A binder for this site has to cover a broad stretch of oily side chains while also accommodating the charged arginines among them. The target is an RNA polymerase sigma factor 70 region 4 type 2 domain-containing protein, and its partner is a helical minibinder of 74 residues.

Target sequence: MPATNTNELREDPLWARFRAGDAEAFSGMYRQYTACLLQYGARLCADATRLQDLLHDLFIELWNSRQQIAATDNIKFYLCKCLKNKLARGHHVQRYTTEKLRDLVACQPHEESTVEQHIIHAETNDSRAHLLLDAISKLSRRQQEIVLLRFYMGFSNHQIADLMQMKYQSVSNLQYTALCRIRECLKATPSFRLIEALYMMF

Starting binder: PTIYEILKMGDAEDRTSALREIILEKKAKGLSKNEIHEEIANEIIRVEEEHGEELKKDHVDEVAFSLELFTLFK

The predicted pose of the binder on its target:
């Protein structure tokens, strides 16, 4: 399928609406991406209050700069880069920034996503998910981040390399090693039925 | 690409990325995480039964495990 215009960035329609001042599009982006950004940020920052403040400041700054921000075709990646950069800078966001965000998105405070609500994985009755999450928890920090970025956020290895400021081959190698270690952990759990099914297929 | 075509790809990044795209397509159609897992897992089984001699075991194992990881999170 041909590109519409070879010299212009493809742009996500939601992003274009937000940049044009559409408050509903902005609220939609907040609702759509807050959970994954909090989950990703929790791997980078142990201070849940600081993380929530930085994320809310990110969205307030985004809204205030909407007319000056460039087009993007990947909102999630753009927001992840912004969050990682804010965490690296070490700034603290004042409490009133969070209240301004609530006004912008028209949410009740108890319905607003909090870091505690998004850090806590909903435990399912699915023993598969529990075993996989336990195995992931035993990886190094960088391996856990790579697994989250690849499989939860859905980024390519090139995007992960860019985000983590690593060489592509280093990302590829760490990902491979992480997957091997997860599989080894799961082999030590012979009652894990999904893993047994996968191995029996082969 | 089809599951068969994914399993034949030589590059691991291409296999994982193409699997992700199939998952996104099914999610856009309204399928739940569990429905997506079931449909793709069943297709992997069918493809291996039909074309197993043409497939590398390591590729099938990798794609099946990637499916587990992709469907782990909400």
């Amino acid at each position: 399928m041909p590109a519409t215009n070879t010299n212009e960035l493809r742009e996500d329609p939601l992003w274009a609406r937000f940049r044009a001042g559409d408050a509903e599009a902005f609220s939609g982006m907040y609702r759509q991406y807050t959970a994954c950004l909090l989950q990703y940020g929790a791997r980078l920052c142990a201070d849940a209050t600081r993380l929530q403040d930085l994320l809310h400041d990110l969205f307030i700054e985004l809204w205030n700069s909407r007319q000056q921000i460039a087009a993007t075709d990947n909102i999630k990646f753009y927001l992840c880069k912004c969050l990682k950069n804010k965490l690296a800078r070490g700034h603290h966001v004042q409490r009133y920034t969070t209240e301004k965000l609530r006004d912008l998105v028209a949410c009740q405070p108890h319905e607003e996503s909090t870091v505690e609500q998004h850090i806590i994985h909903a435990e399912t009755n699915d023993s598969r998910a529990h075993l996989l999450l336990d195995a992931i928890s035993k990886l190094s920090r960088r391996q856990q981040e790579i697994v989250l970025l690849r499989f939860y956020m859905g980024f390519s290895n090139h995007q992960i390399a860019d985000l983590m400021q690593m060489k592509y081959q280093s990302v590829s190698n760490l990902q491979y090693t992480a997957l091997c270690r997860i599989r080894e952990c799961l082999k030590a759990t012979p009652s894990f039925r999904l893993i047994e099914a996968l191995y029996m297929m082969f | 690409p089809t599951i068969y075509e994914i399993l034949k790809m030589g590059d691991a990044e291409d296999r994982t990325s193409a699997l992700r795209e199939i998952i996104l397509e099914k999610k856009a159609k309204g399928l739940s995480k569990n429905e997506i897992h079931e449909e793709i897992a069943n297709e992997i089984i069918r493809v291996e039964e039909e074309h197993g001699e043409e497939l590398k075991k390591d590729h099938v194992d990798e794609v099946a495990f990637s499916l587990e990881l992709f469907t782990l999170f909400k």

The structures and binding effects described here are plausible, but they come from computation rather than measurement. Each design is compared with the incumbent, the best one so far. Residues mentioned with numbers above 100 belong to the target, and the rest to the binder.

## An isomer at position 45

What happens when I45L moves a side-chain branch on helix 3? The predicted effect is neutral, so I45 stays. Isoleucine rests against the target's M201, whereas leucine finds no steady partner. The binder shifts, bringing L69 against L132 and I136 while E48 leaves F202. These gains and losses may cancel.

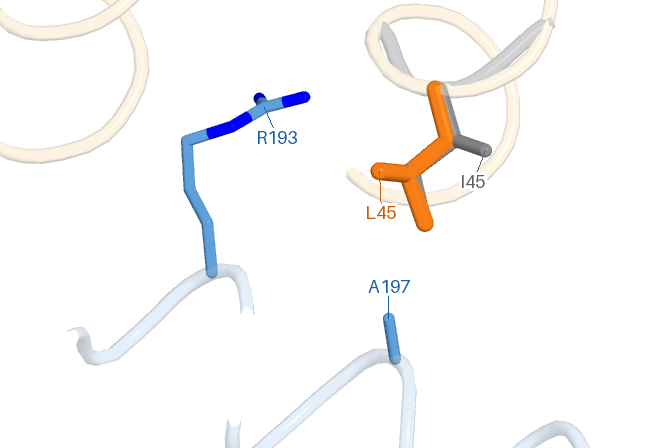
I45L near target R193 and A197, with the old binder laid onto the new pose, the old side chain gray, the new one orange and target residues blue. In every panel, a dashed line is a polar contact in that particular model; some don't hold up in repeat predictions, and the text doesn't count them.

## Valine at position 68

How does helix 4 take E68V? The predicted effect is strongly negative, and E68 is retained. Glutamate forms a salt bridge with the target's R128 and touches L198. With valine, the binder cannot be placed with confidence. Losing the charge pair is a likely cause, and valine's modest helix propensity may contribute.

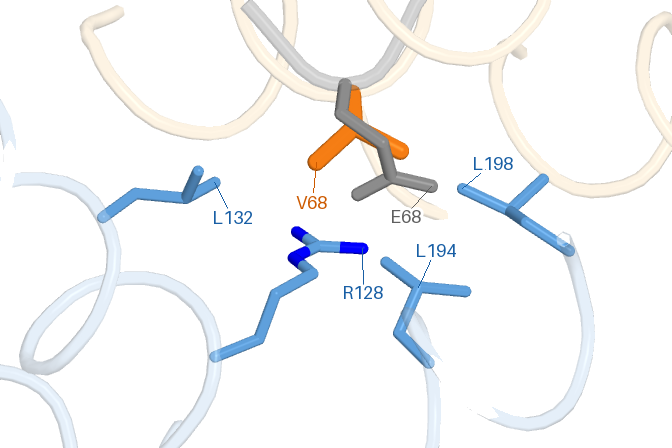
E68V laid onto the earlier pose, near target R128, L132, L194 and L198.

## An amide at position 65

What comes of F65Q, which trades a ring for an amide on helix 4? The predicted effect is positive, making this the incumbent. Phenylalanine lies against the target's R183 and I195. Glutamine touches L179 and R183, and hydrogen bonds to both, using the backbone of L179. A slimmer side chain seems to suit this spot.

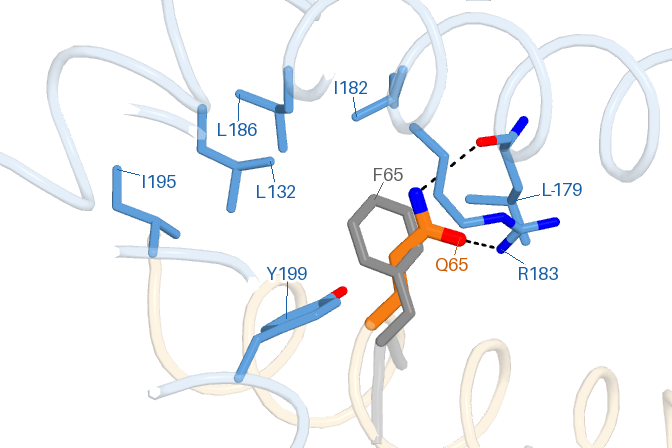
F65Q among target residues including L179, I182, R183 and I195.

## A shorter acid at position 13

Does removing one methylene on helix 2, through E13D, matter? It has a positive predicted effect and is carried forward. Both acids form a salt bridge with the target's R150 and touch N157. In this model, aspartate gives up glutamate's hydrogen bonds to N157 and adds a backbone hydrogen bond with R150. The shorter reach may seat the helix more snugly.

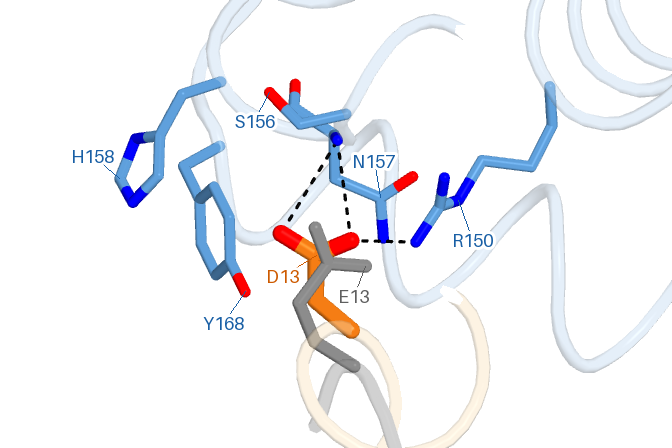
E13D with target R150, S156, N157, H158 and Y168.

## Proline at position 68

What does E68P do to helix 4? The predicted effect is large and negative, so the incumbent stands. Glutamate here pairs with the target's R128 and hydrogen bonds to Y199, while the proline variant has no reliable placement. Like valine, proline removes the charge. It also lacks a backbone amide hydrogen and may distort the helix.

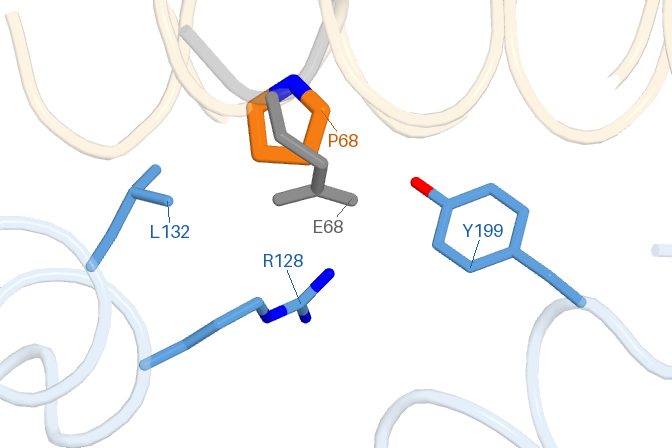
E68P laid onto the earlier pose, beside target R128, L132 and Y199.

## Valine at position 65

How does a small hydrocarbon compare with the amide in Q65V? Its predicted effect is positive, and V65 joins the incumbent. Valine loses glutamine's hydrogen bonds but still touches the target's L179 and R183, and adds I182. As the binder shifts, D61 forms a salt bridge with R183 and L69 reaches I136. Compact nonpolar packing, together with these new contacts, appears to outweigh the lost bonds.

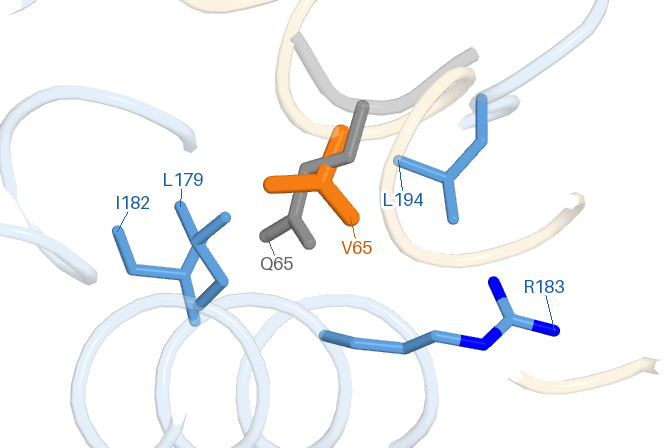
Q65V with target L179, I182, R183 and L194.

## A ring at position 69

What follows when L69F puts an aromatic ring on helix 4? The predicted effect is sharply negative, and leucine stays. L69 nestles among the target's L132, I136, V147, F151 and I182. Phenylalanine keeps all but I182, yet the binder moves and helix 2 rearranges its hydrogen bonds to R150: D13 and S17 lose theirs, while A12 and T16 gain them. The ring may be too bulky to fit without disturbing distant contacts.

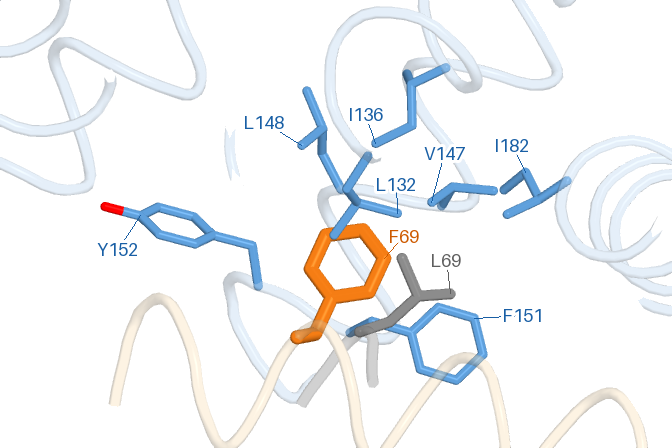
L69F among target residues including L132, I136, V147, F151 and I182.

## Lysine at position 65

And if V65K introduces a long, basic side chain? The predicted effect is heavily negative, leaving valine in place. Lysine loses the contacts with the target's L179 and I182 and brings its positive charge close to R183. The pose changes too, and L69 leaves V147. Repulsion and poorer packing probably act together.

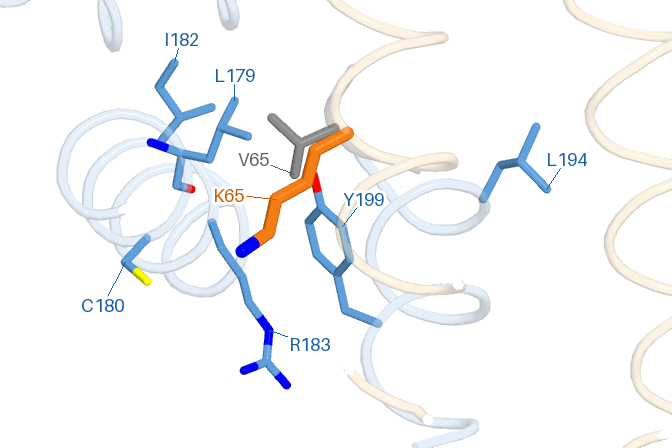
V65K near target residues including L179, I182 and R183.

## Positions 61 and 74

How do D61Y on helix 4 and K74L at the binder's tail fare together? Their predicted effect is positive, and both are kept. Tyrosine gives up aspartate's salt bridge but stays against the target's R183 and also reaches F202. The binder resettles, with A41, I44 and I45 of helix 3 meeting L194. Neither residue at position 74 has a lasting target contact. The wider nonpolar interface could explain the gain, though neither edit can be credited alone.

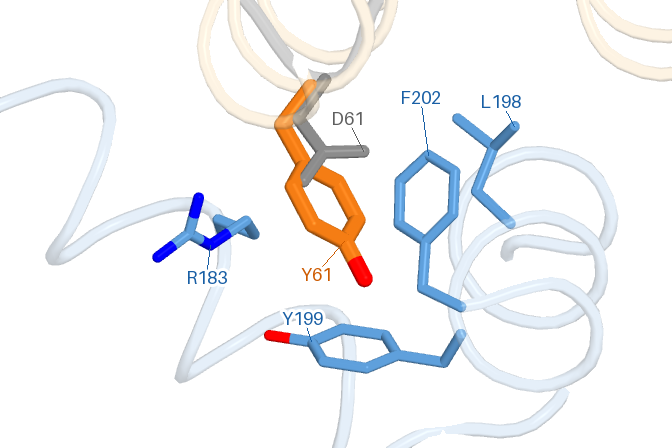
D61Y with target R183, L198, Y199 and F202.

## Positions 20 and 66

What about R20T on helix 2 combined with S66F on helix 4? The pair has a strongly negative predicted effect and is dropped. R20 lies against the target's G154, whereas threonine only grazes R150. S66 touches F151, and phenylalanine extends to R150 as well. Despite new contacts elsewhere, D13 loses hydrogen bonds to R150 and N157, and T16 leaves R150. Crowding there is one possible cause and the loss of R20 another.

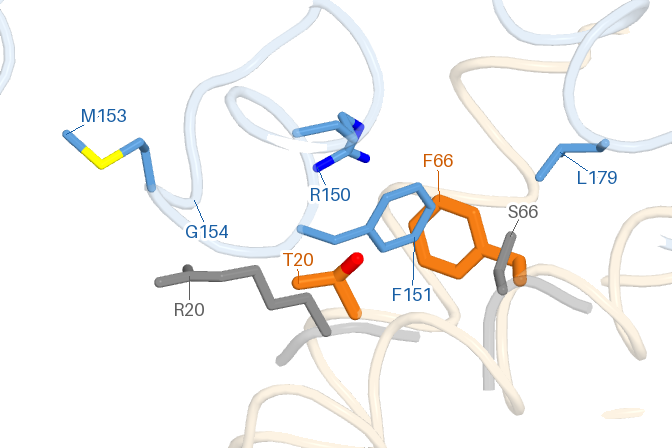
S66F and R20T near target R150, F151, M153, G154 and L179.

## An amide at position 58

Does removing a helix 4 charge with D58Q make a difference? The predicted effect is neutral, and D58 remains. Aspartate hydrogen bonds to the target's Y176, which glutamine merely brushes. That bond seems to contribute little.

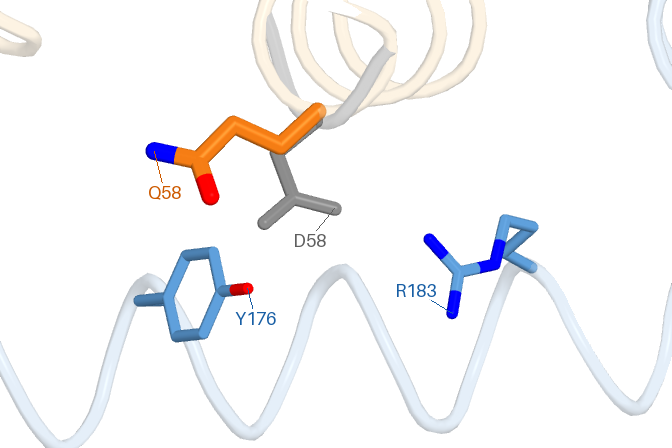
D58Q beside target Y176 and R183.

## Positions 48 and 61

What if E48D shortens an acid on helix 3 while Y61F removes a hydroxyl? Predicted binding is essentially unchanged, so neither edit is adopted. Position 48 keeps the target's M201 and swaps F202 for L198. The ring at 61 stays on R183 and exchanges F202 for L198 and Y199. This nonpolar patch apparently accepts more than one arrangement.

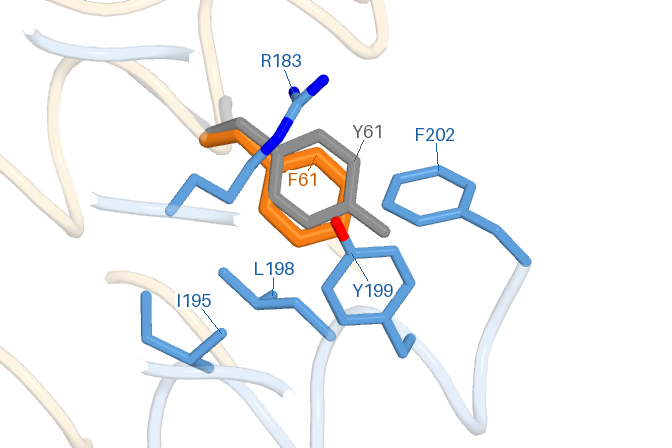
Y61F with target R183, I195, L198, Y199 and F202.

## Methionine at position 58

How does the flexible, nonpolar side chain of D58M perform? Its predicted effect is negligible, and the incumbent holds. Methionine leans on the target's Y176 where aspartate makes a hydrogen bond. With acid, amide and thioether all comparable, this position looks permissive.

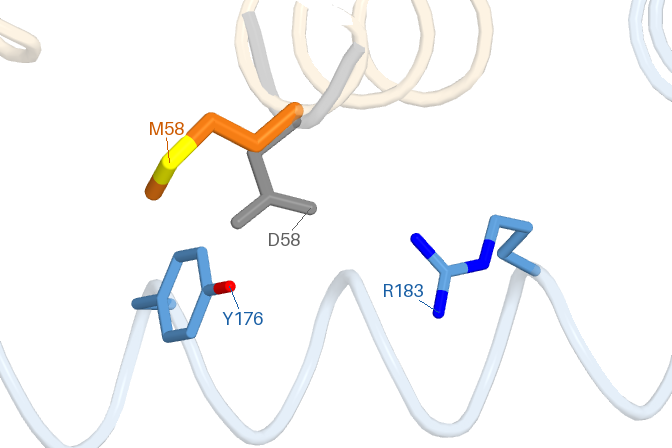
D58M beside target Y176 and R183.

## Positions 48 and 73

What results from pairing E48V with F73A, near the end of helix 4? The combined predicted effect is neutral, and neither is carried forward. Valine touches the target's M201 and F202 just as glutamate does. Alanine keeps Y152 but loses the ring's contacts with L148 and F151. Those contacts may be dispensable, or valine may compensate for them.

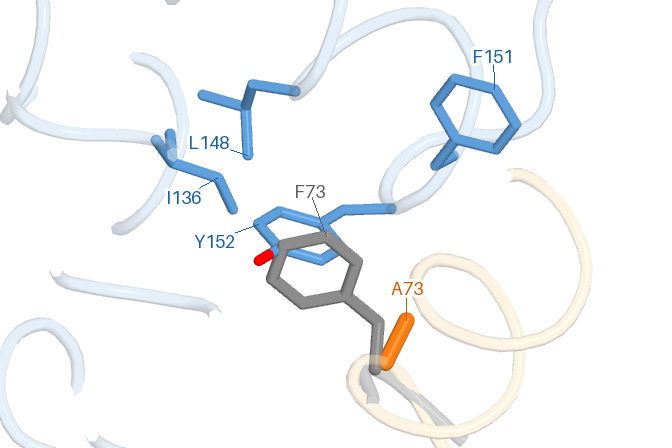
F73A near target I136, L148, F151 and Y152.

## Tyrosine at position 16

What does the larger side chain of T16Y do on helix 2? The predicted effect is about nil, so threonine stays. Tyrosine keeps the contacts with the target's R150 and F151 and adds L179, which L69 now touches too. However, D13 and S17 lose hydrogen bonds to R150, perhaps offsetting the extra packing.

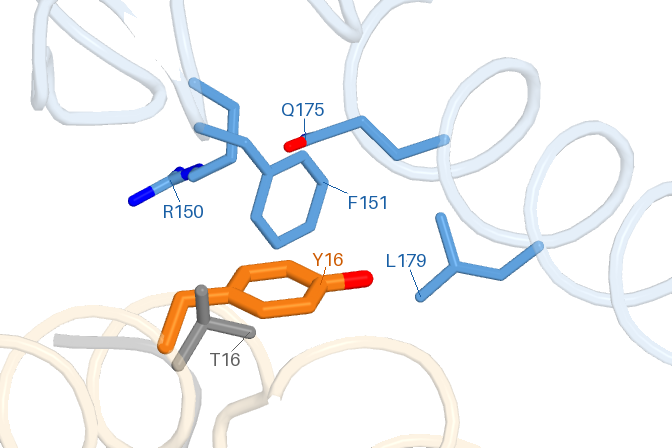
T16Y with target R150, F151, Q175 and L179.

## What this target wants

The best design carries E13D, D61Y, F65V (by way of glutamine) and K74L. Relative to the start, their predicted effect is strongly positive, and the interface is modelled with confidence.

Final binder: PTIYEILKMGDADDRTSALREIILEKKAKGLSKNEIHEEIANEIIRVEEEHGEELKKDHVYEVAVSLELFTLFL

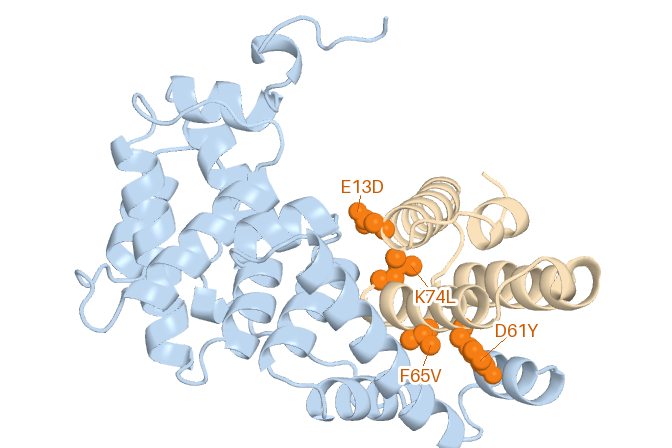
The whole final complex, with the target pale blue, the binder pale orange and side chains that differ from the start as orange spheres.

The predictions favor a helix 4 that presents moderately sized aliphatic side chains to the target's oily surface: valine at 65 against L179 and I182, and leucine at 69 among L132, I136, V147 and F151. Around that core they favor acids paired with target arginines, namely E68 with R128 and the short D13 with R150. An aromatic residue at 61 beside R183 also fits, although its gain is seen only together with K74L.

Positions 16, 45 and 58 tolerate the substitutions tried, as do 48 and 73 in paired edits. The predictions argue against a positive charge at 65, phenylalanine at 69, valine or proline in place of E68, and the combination of R20T with S66F.